The target is a transposase family protein from the Cardinium endosymbiont of Tipula unca.

Target sequence: MALTYKKLSKYPHSLRRLVGIELSQLNAILTSLTPIWSKHLRNSYDRPGRYYKHDLGSMVSLLLIYYRSYTTQEFVGYLFDLDKSNVCRIIKKLEPLLASRF

Starting antibody Fv, numbered sequentially along each chain: VH: EVKLEESGGGLVQPGGSLKLSCAASGFTSRGFLESWVRQTPDKRLELVAATFLEGRYTYYPDSVKGRFTISRDRAKNTLYLQMSSLKSEDTAMYYCTRDTMESLGFMGYWGQGTLVTVSA VL: DIVMTQSQKFMSTSVGDRVTVTCKASQNVNKFLAWYQQKPGQSPKGLIYSASNRASGVPDRFIGSGSGTDFTLTISNVQSGDLAEYFCQQYYRSPLTFGAGTKLELK

In silico complex, binder last:
């Protein structure tokens, strides 16, 4: 079963250990990023299934887990059921947005 | 086991330059936040440089922007602060910091500090 | 910039007492709030992260609380080793900013 924000949020203690912040803090970040992310999606050509298979919460969680570990993009992709190219694309898109919050 | 060691502080005249180093050892994770924080003689703490996402993004407050540059050497696991056009207001104890495994962005690790004195 | 205000610069206490240090943020920082302890002649030490979580090795008598703009650090059963300066700091967004500090002294 692939990791998702929904599954992680059911277990806040495990989420904090994996992601490095509390669920409430992750939710605060997601709230601030959602309008920026929604605008980005409206300005991009959307293909069915590509950008919408994983919600913003899952993609931010993936990025934070990647930065907590010395693991590969392939490994975090396995956890979230994404190939390496999709992980790379997610990281490239979300890094500047996440950095703007800190 | 985790350790941060600053070096390179000293006495310098106004307008001078100085390069601080922070050697890190014992870390088992990628850093989200690495920074330089100074403590002025009145004990106030001020972040003067930060790098995020292993150096991909940087921040400088207006008080030092254009004069200070944070950088890192990944091979040596060392963080640097290049300071130029130094002013008497830059006199402080300079600490390097890094976030912890417990919370991204929390400055849980601090070095011992290196003193920078800017006077004529 | 988010201004962190610690309204009391000094607080007097006795061993065994309970003290509460306050910190107010000028804007909502959610729970992205840390407390640092600095003993004389030492570098700051991380004490509390995420407003209420104790860093490794921090005794249970240190209790952080709050969310949004109003935060407290409560030290119960004060020990002589707790006599230090305490700084709050937000890490919600850059610039990451510190309060001016509250020094805990013996009566």

All structures and binding effects described here come from prediction, not from measurement.

## Trial 1: heavy E102L/light Y91F

With heavy E102L/light Y91F, in CDR-H3 and CDR-L3, predicted affinity for the target is maintained. The glutamate only grazes target R16, G20 and R68, and the leucine is just as marginal beside target G20 and I21. The light-chain ring brushes target Q25 and F102 with or without its hydroxyl. Neither polar group appears essential, and the starting design remains the running best.

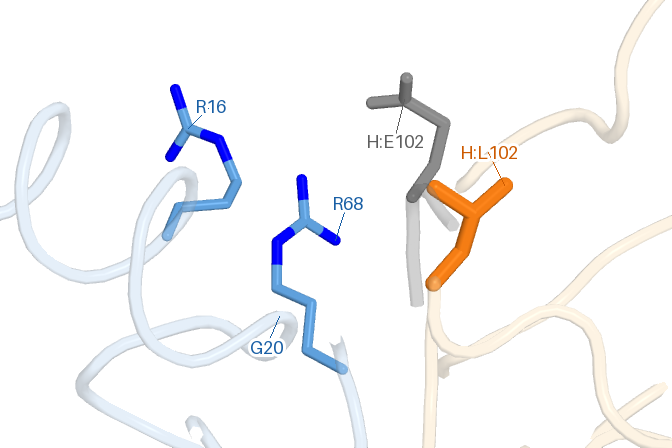
Heavy E102L, with the old side chain in gray, the new one in orange and target R16, G20 and R68 in blue. The close-ups each come from a single predicted structure, whose polar contacts are dashed; a bond that most other predictions lack is treated as absent in the text.

## Trial 2: light F32V/Y91F

The light F32V/Y91F variant's computed affinity is lower than that of the running best. Light F32, in CDR-L1, rests against target Q25, I29 and F102, whereas the variant cannot be placed reliably. Because light Y91F was tolerated in trial 1, the likelier cause is the exchange of a broad ring for a short valine.

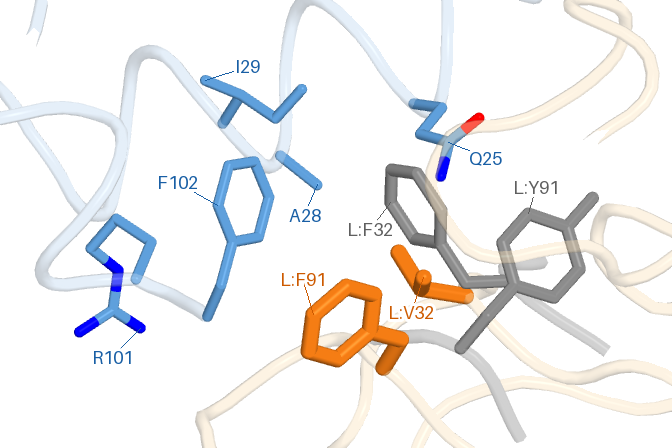
Light F32V/Y91F with target Q25, A28, I29, R101 and F102.

## Trial 3: light F32Y

For predicted binding, light F32Y is detrimental. The edit only adds a hydroxyl, yet no dependable arrangement of the complex emerges. The site by target Q25, I29 and F102 may lack room or a hydrogen-bond partner for that group, so being aromatic seems insufficient here.

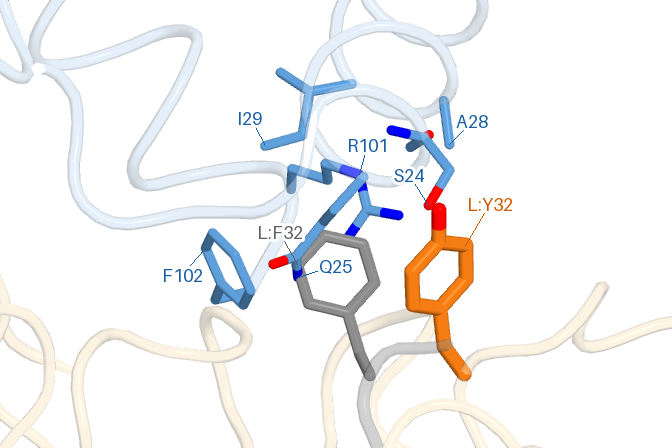
Light F32Y among target residues including Q25, I29 and F102.

## Trial 4: heavy F27I/R30F

Heavy F27I/R30F, in CDR-H1, decreases modelled affinity. Heavy F27 merely skims target Y70, but heavy R30 hydrogen-bonds to the backbone of target Y66, S69 and T71 while lying against Y66, Y67 and Y70. A phenylalanine side chain cannot supply those bonds. This plausibly explains the loss, although the edits are not separated and the variant's geometry is uncertain.

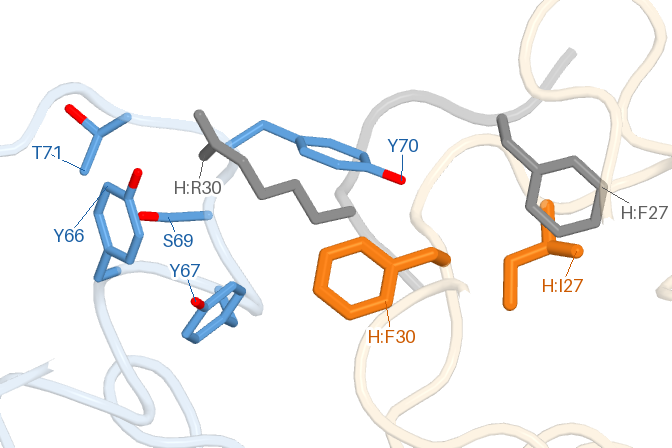
Heavy F27I/R30F with target Y66, Y67, S69, Y70 and T71.

## Trial 5: heavy R56K/light K31N

Compared with the running best, the heavy R56K/light K31N variant has higher predicted affinity. In CDR-H2, lysine keeps arginine's salt bridge to target E95, though the hydrogen bond to target Y67 is absent here. In CDR-L1, asparagine retains the backbone hydrogen bond to target Q25, now packs against that residue, and adds a hydrogen bond to target S24. These contacts suggest a light-chain contribution without isolating it. Both edits are carried forward.

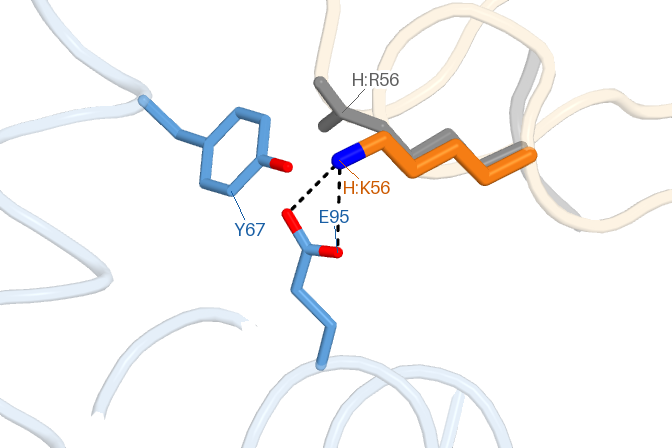
Heavy R56K with target Y67 and E95.

## Trial 6: heavy F52Y/L53E

Heavy F52Y/L53E, in CDR-H2, is computed to be detrimental to binding. The tyrosine preserves contact with target F102, hydrogen-bonds to its backbone and reaches target A99. The glutamate inherits leucine's place against target Y67 and E95, however, bringing like charges together. That repulsion may outweigh the new contacts. Light S94 also loses its backbone pairing with target F102.

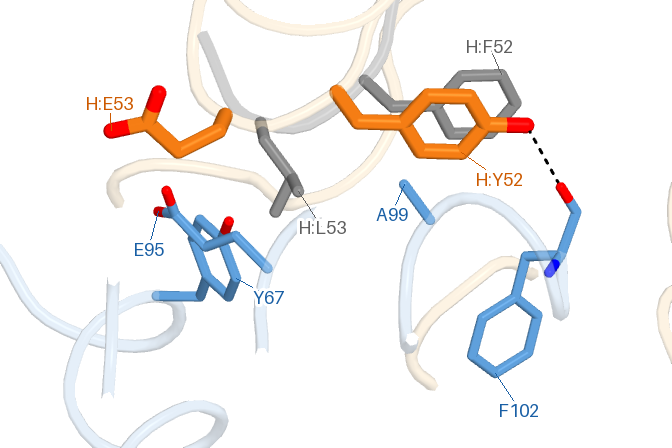
Heavy F52Y/L53E with target Y67, E95, A99 and F102.

## Trial 7: light S50Y/L96V

With light S50Y/L96V, expected affinity decreases. In CDR-L2, serine's hydrogen bond to target Q25 gives way to tyrosine packing, and light N31 loses its bond to target S24 and its packing against Q25. In CDR-L3, valine gives up a faint contact with target F102. The bulky tyrosine may be disturbing the polar contacts around it.

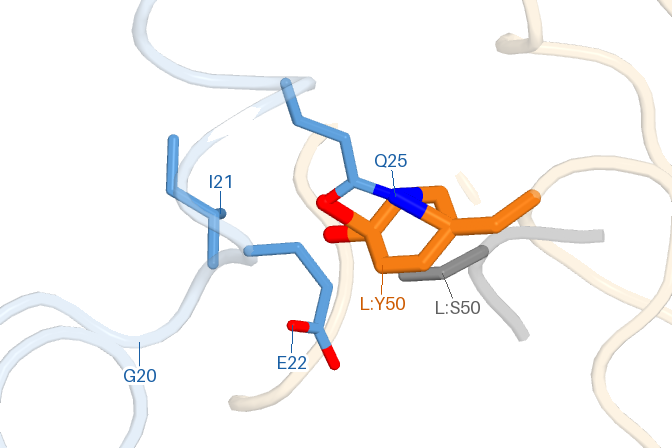
Light S50Y with target G20, I21, E22 and Q25.

## Trial 8: heavy M101Q/light F32T

The heavy M101Q/light F32T variant's predicted affinity is far lower than that of the running best. Its binding mode is unresolved. Heavy M101, in CDR-H3, bonds to target R68 through its backbone, which glutamine could also do. Threonine cannot reproduce the ring of light F32, making it the stronger suspect, in line with trials 2 and 3.

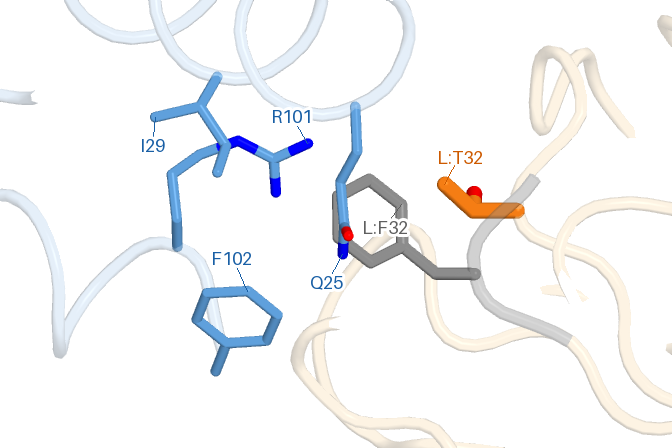
Light F32T with target Q25, I29, R101 and F102.

## Trial 9: light S50A/Y92R

For modelled binding, light S50A/Y92R is neutral. Alanine forfeits the hydrogen bond to target Q25, but light Y91 forms one instead. In CDR-L3, arginine trades tyrosine's packing against target R101 for a hydrogen bond to its backbone, at the price of neighbouring positive charges. Gains and losses may cancel, and neither edit is kept.

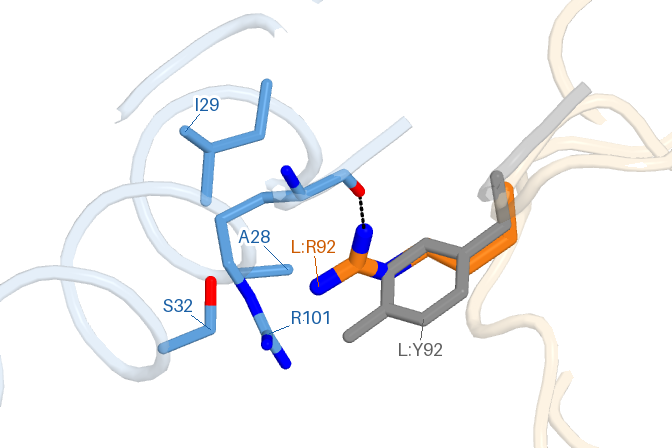
Light Y92R with target A28, I29, S32 and R101.

## Trial 10: heavy S29W

Heavy S29W, in CDR-H1, increases predicted affinity. The serine's backbone hydrogen bond to target Y70 is replaced by tryptophan packing against target R68 and S69. Backbone-to-backbone hydrogen bonds also appear between heavy R30 and target S69, and between heavy G31 and target Y67. The large indole seems both to add contact surface and to settle the loop against the target. The edit joins the running best.

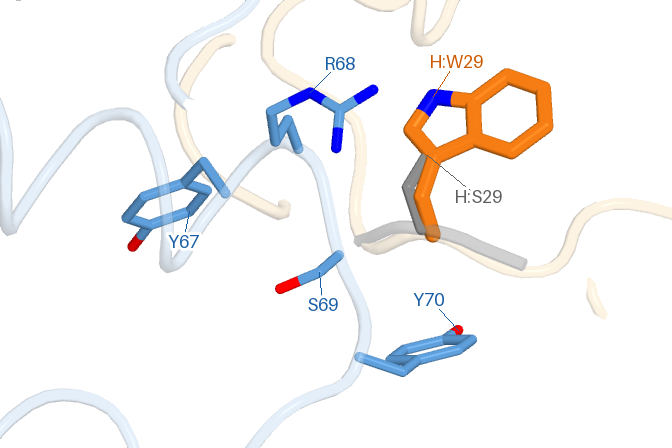
Heavy S29W with target Y67, R68, S69 and Y70.

## Trial 11: heavy F32L/G105L

Relative to the running best, the heavy F32L/G105L variant's computed affinity is higher. Heavy F32, in CDR-H1, lies against target L98 and F102, while its replacement meets target Y67. In CDR-H3, leucine packs against target F102, which glycine scarcely reached. The pair appears to spread nonpolar contact more effectively, though neither edit can be credited alone. Both are retained.

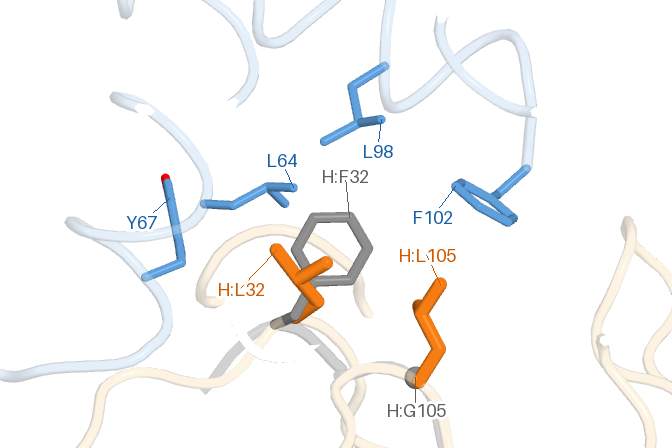
Heavy F32L/G105L with target L64, Y67, L98 and F102.

## Trial 12: light S94D

Light S94D, in CDR-L3, is predicted to be neutral for binding. Aspartate stays against target F102 but lacks the hydroxyl with which serine bonds to that residue's backbone. The contacts do not show why losing this bond costs so little. The running best keeps serine.

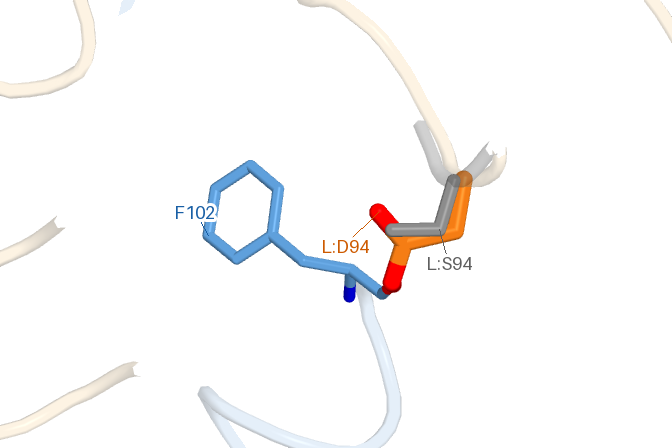
Light S94D with target F102.

## Trial 13: light N31F/R93N

With light N31F/R93N, modelled affinity decreases sharply. Phenylalanine covers target S24, Q25 and A28 but sacrifices the hydrogen bonds of light N31 to S24 and Q25. Light N93 gains a hydrogen bond to target R101, which the arginine hardly met. Heavy-chain contacts also rearrange, with heavy R30 losing bonds to target Y66 and S69. Packing at light 31 seems a poor substitute for polar recognition, although either edit could contribute.

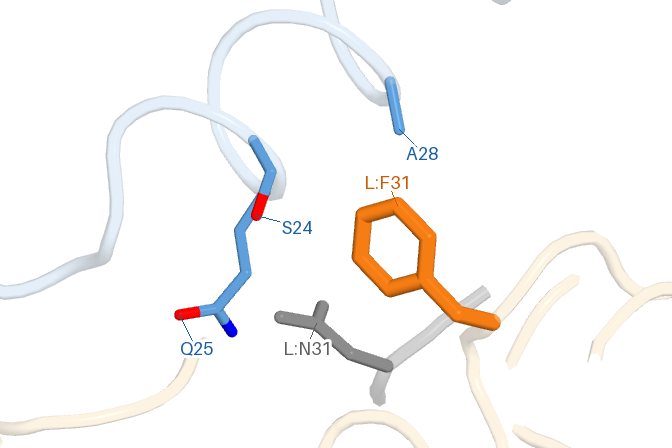
Light N31F with target S24, Q25 and A28.

## Trial 14: heavy F27Y/E54D

The heavy F27Y/E54D variant's expected affinity is about the same as that of the running best. Either ring at heavy 27 only grazes target Y70. In CDR-H2, the shorter aspartate largely withdraws from target Y67, while heavy L53 picks up contact with target A99. Both changes look peripheral, and neither is adopted.

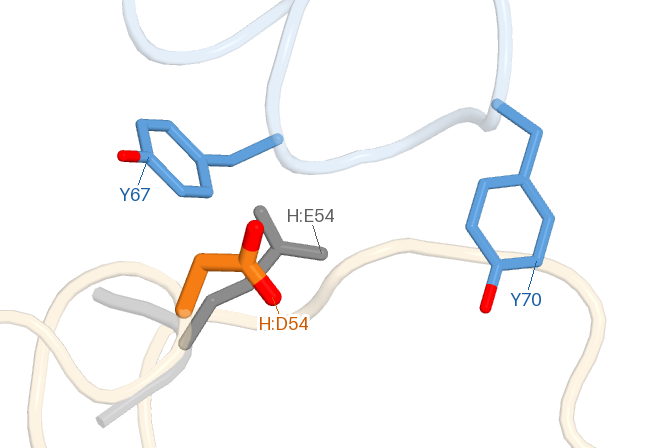
Heavy E54D with target Y67 and Y70.

## Trial 15: heavy R30L/light S50Y

For predicted binding, heavy R30L/light S50Y is strongly detrimental. No trustworthy complex is obtained, so the explanation rests on what is removed. Leucine cannot replace arginine's side-chain hydrogen bonds to target Y66, S69 and T71, and tyrosine again puts bulk where serine bonds to target Q25. The edits may damage separate patches at once.

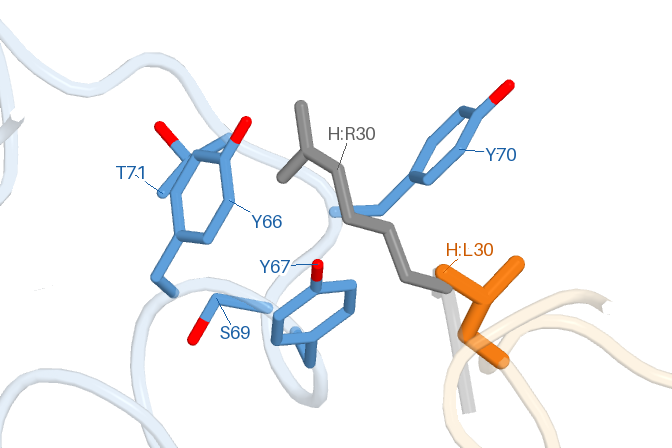
Heavy R30L with target Y66, Y67, S69, Y70 and T71.

## Trial 16: light S50K

Light S50K greatly decreases computed affinity. The serine that bonds to target Q25 is gone, and the lysine's placement is uncertain. Since alanine was tolerated in trial 9, albeit alongside another edit, lysine's length or charge is a likelier cause than the missing hydroxyl. A size limit would also fit the tyrosine variants.

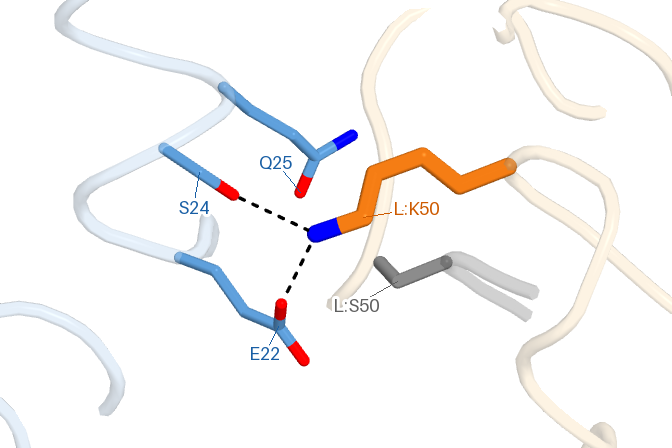
Light S50K with target E22, S24 and Q25.

## Trial 17: heavy E54H/light F32Y

Against the running best, the heavy E54H/light F32Y variant's predicted affinity is far lower. Histidine keeps glutamate's contact with target Y67 and adds a bond to its backbone, but the antibody shifts on the target. The light-chain ring leaves target Q25 and I29 for glancing contact with target S32 and R101, and heavy R30 exchanges bonds to target Y66 for bonds to R68. Trial 3 points to the tyrosine as at least part of the cause.

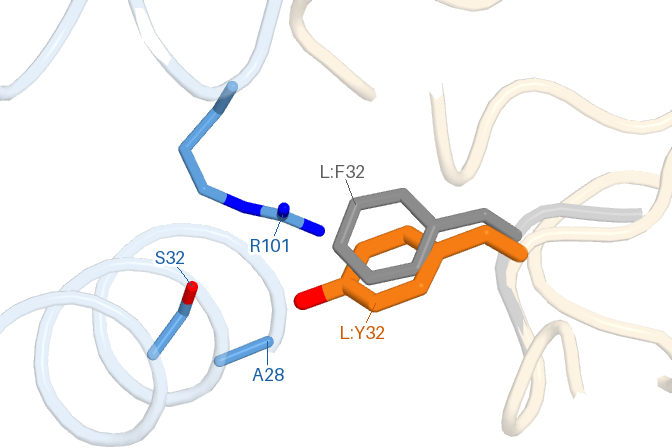
Light F32Y with target A28, S32 and R101, the old binder superimposed on the new pose.

## Trial 18: heavy M101D

For modelled binding, heavy M101D is neutral. The backbone hydrogen bond to target R68 survives, methionine's packing against it disappears, and no salt bridge forms despite the opposite charges. The main chain seems to matter more than the side chain here. The running best is unchanged.

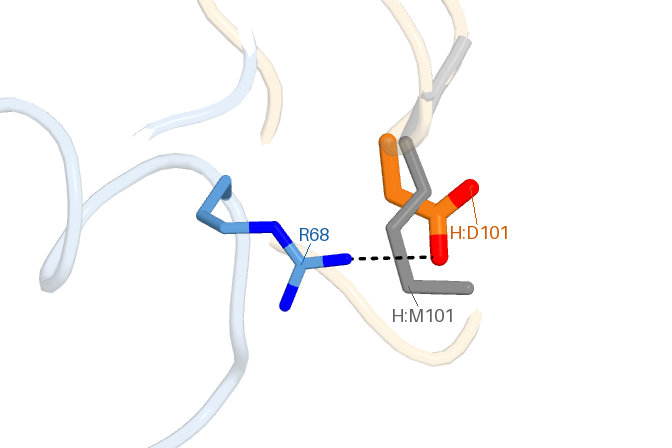
Heavy M101D with target R68.

## The resulting design

The overall best design, reached in trial 11, carries heavy S29W/F32L/R56K/G105L and light K31N. It is predicted to bind far better than the start, through a confidently modelled interface.

Final sequence: VH: EVKLEESGGGLVQPGGSLKLSCAASGFTWRGLLESWVRQTPDKRLELVAATFLEGKYTYYPDSVKGRFTISRDRAKNTLYLQMSSLKSEDTAMYYCTRDTMESLLFMGYWGQGTLVTVSA VL: DIVMTQSQKFMSTSVGDRVTVTCKASQNVNNFLAWYQQKPGQSPKGLIYSASNRASGVPDRFIGSGSGTDFTLTISNVQSGDLAEYFCQQYYRSPLTFGAGTKLELK

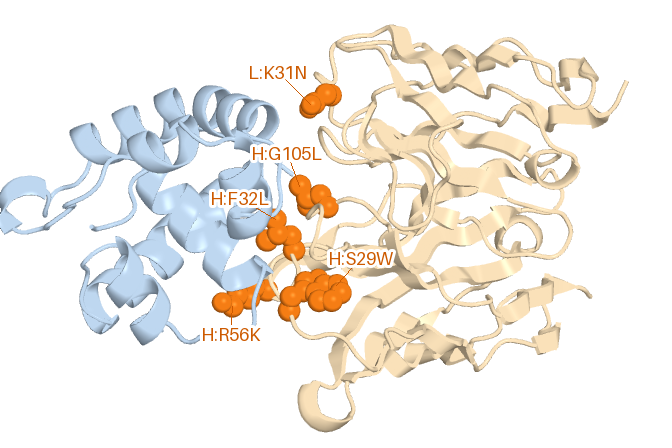
The whole final complex, with the target in pale blue, the binder in pale orange and side chains that differ from the start as orange spheres.

## What the target asks of a binder

Along target Y66 to T71, the predictions favor arginine at heavy 30 for hydrogen bonding to the backbone, next to a large aromatic at heavy 29. They also favor the leucine pair at heavy 32 and 105, covering target Y67 and F102. Target E95 is suited by a positive charge at heavy 56, where lysine also bonds to target Y67 in the final model, and by a nonpolar residue at heavy 53.

On the target helix bearing S24, Q25 and I29, the predictions favor phenylalanine at light 32, a hydrogen-bonding asparagine at light 31 and a small residue at light 50.

They disfavor even an added hydroxyl at light 32, and lysine at light 50. Paired edits further argue against small residues at light 32, aromatic rings at light 31 or 50, hydrophobic replacements for heavy R30, and an acid at heavy 53 beside target E95.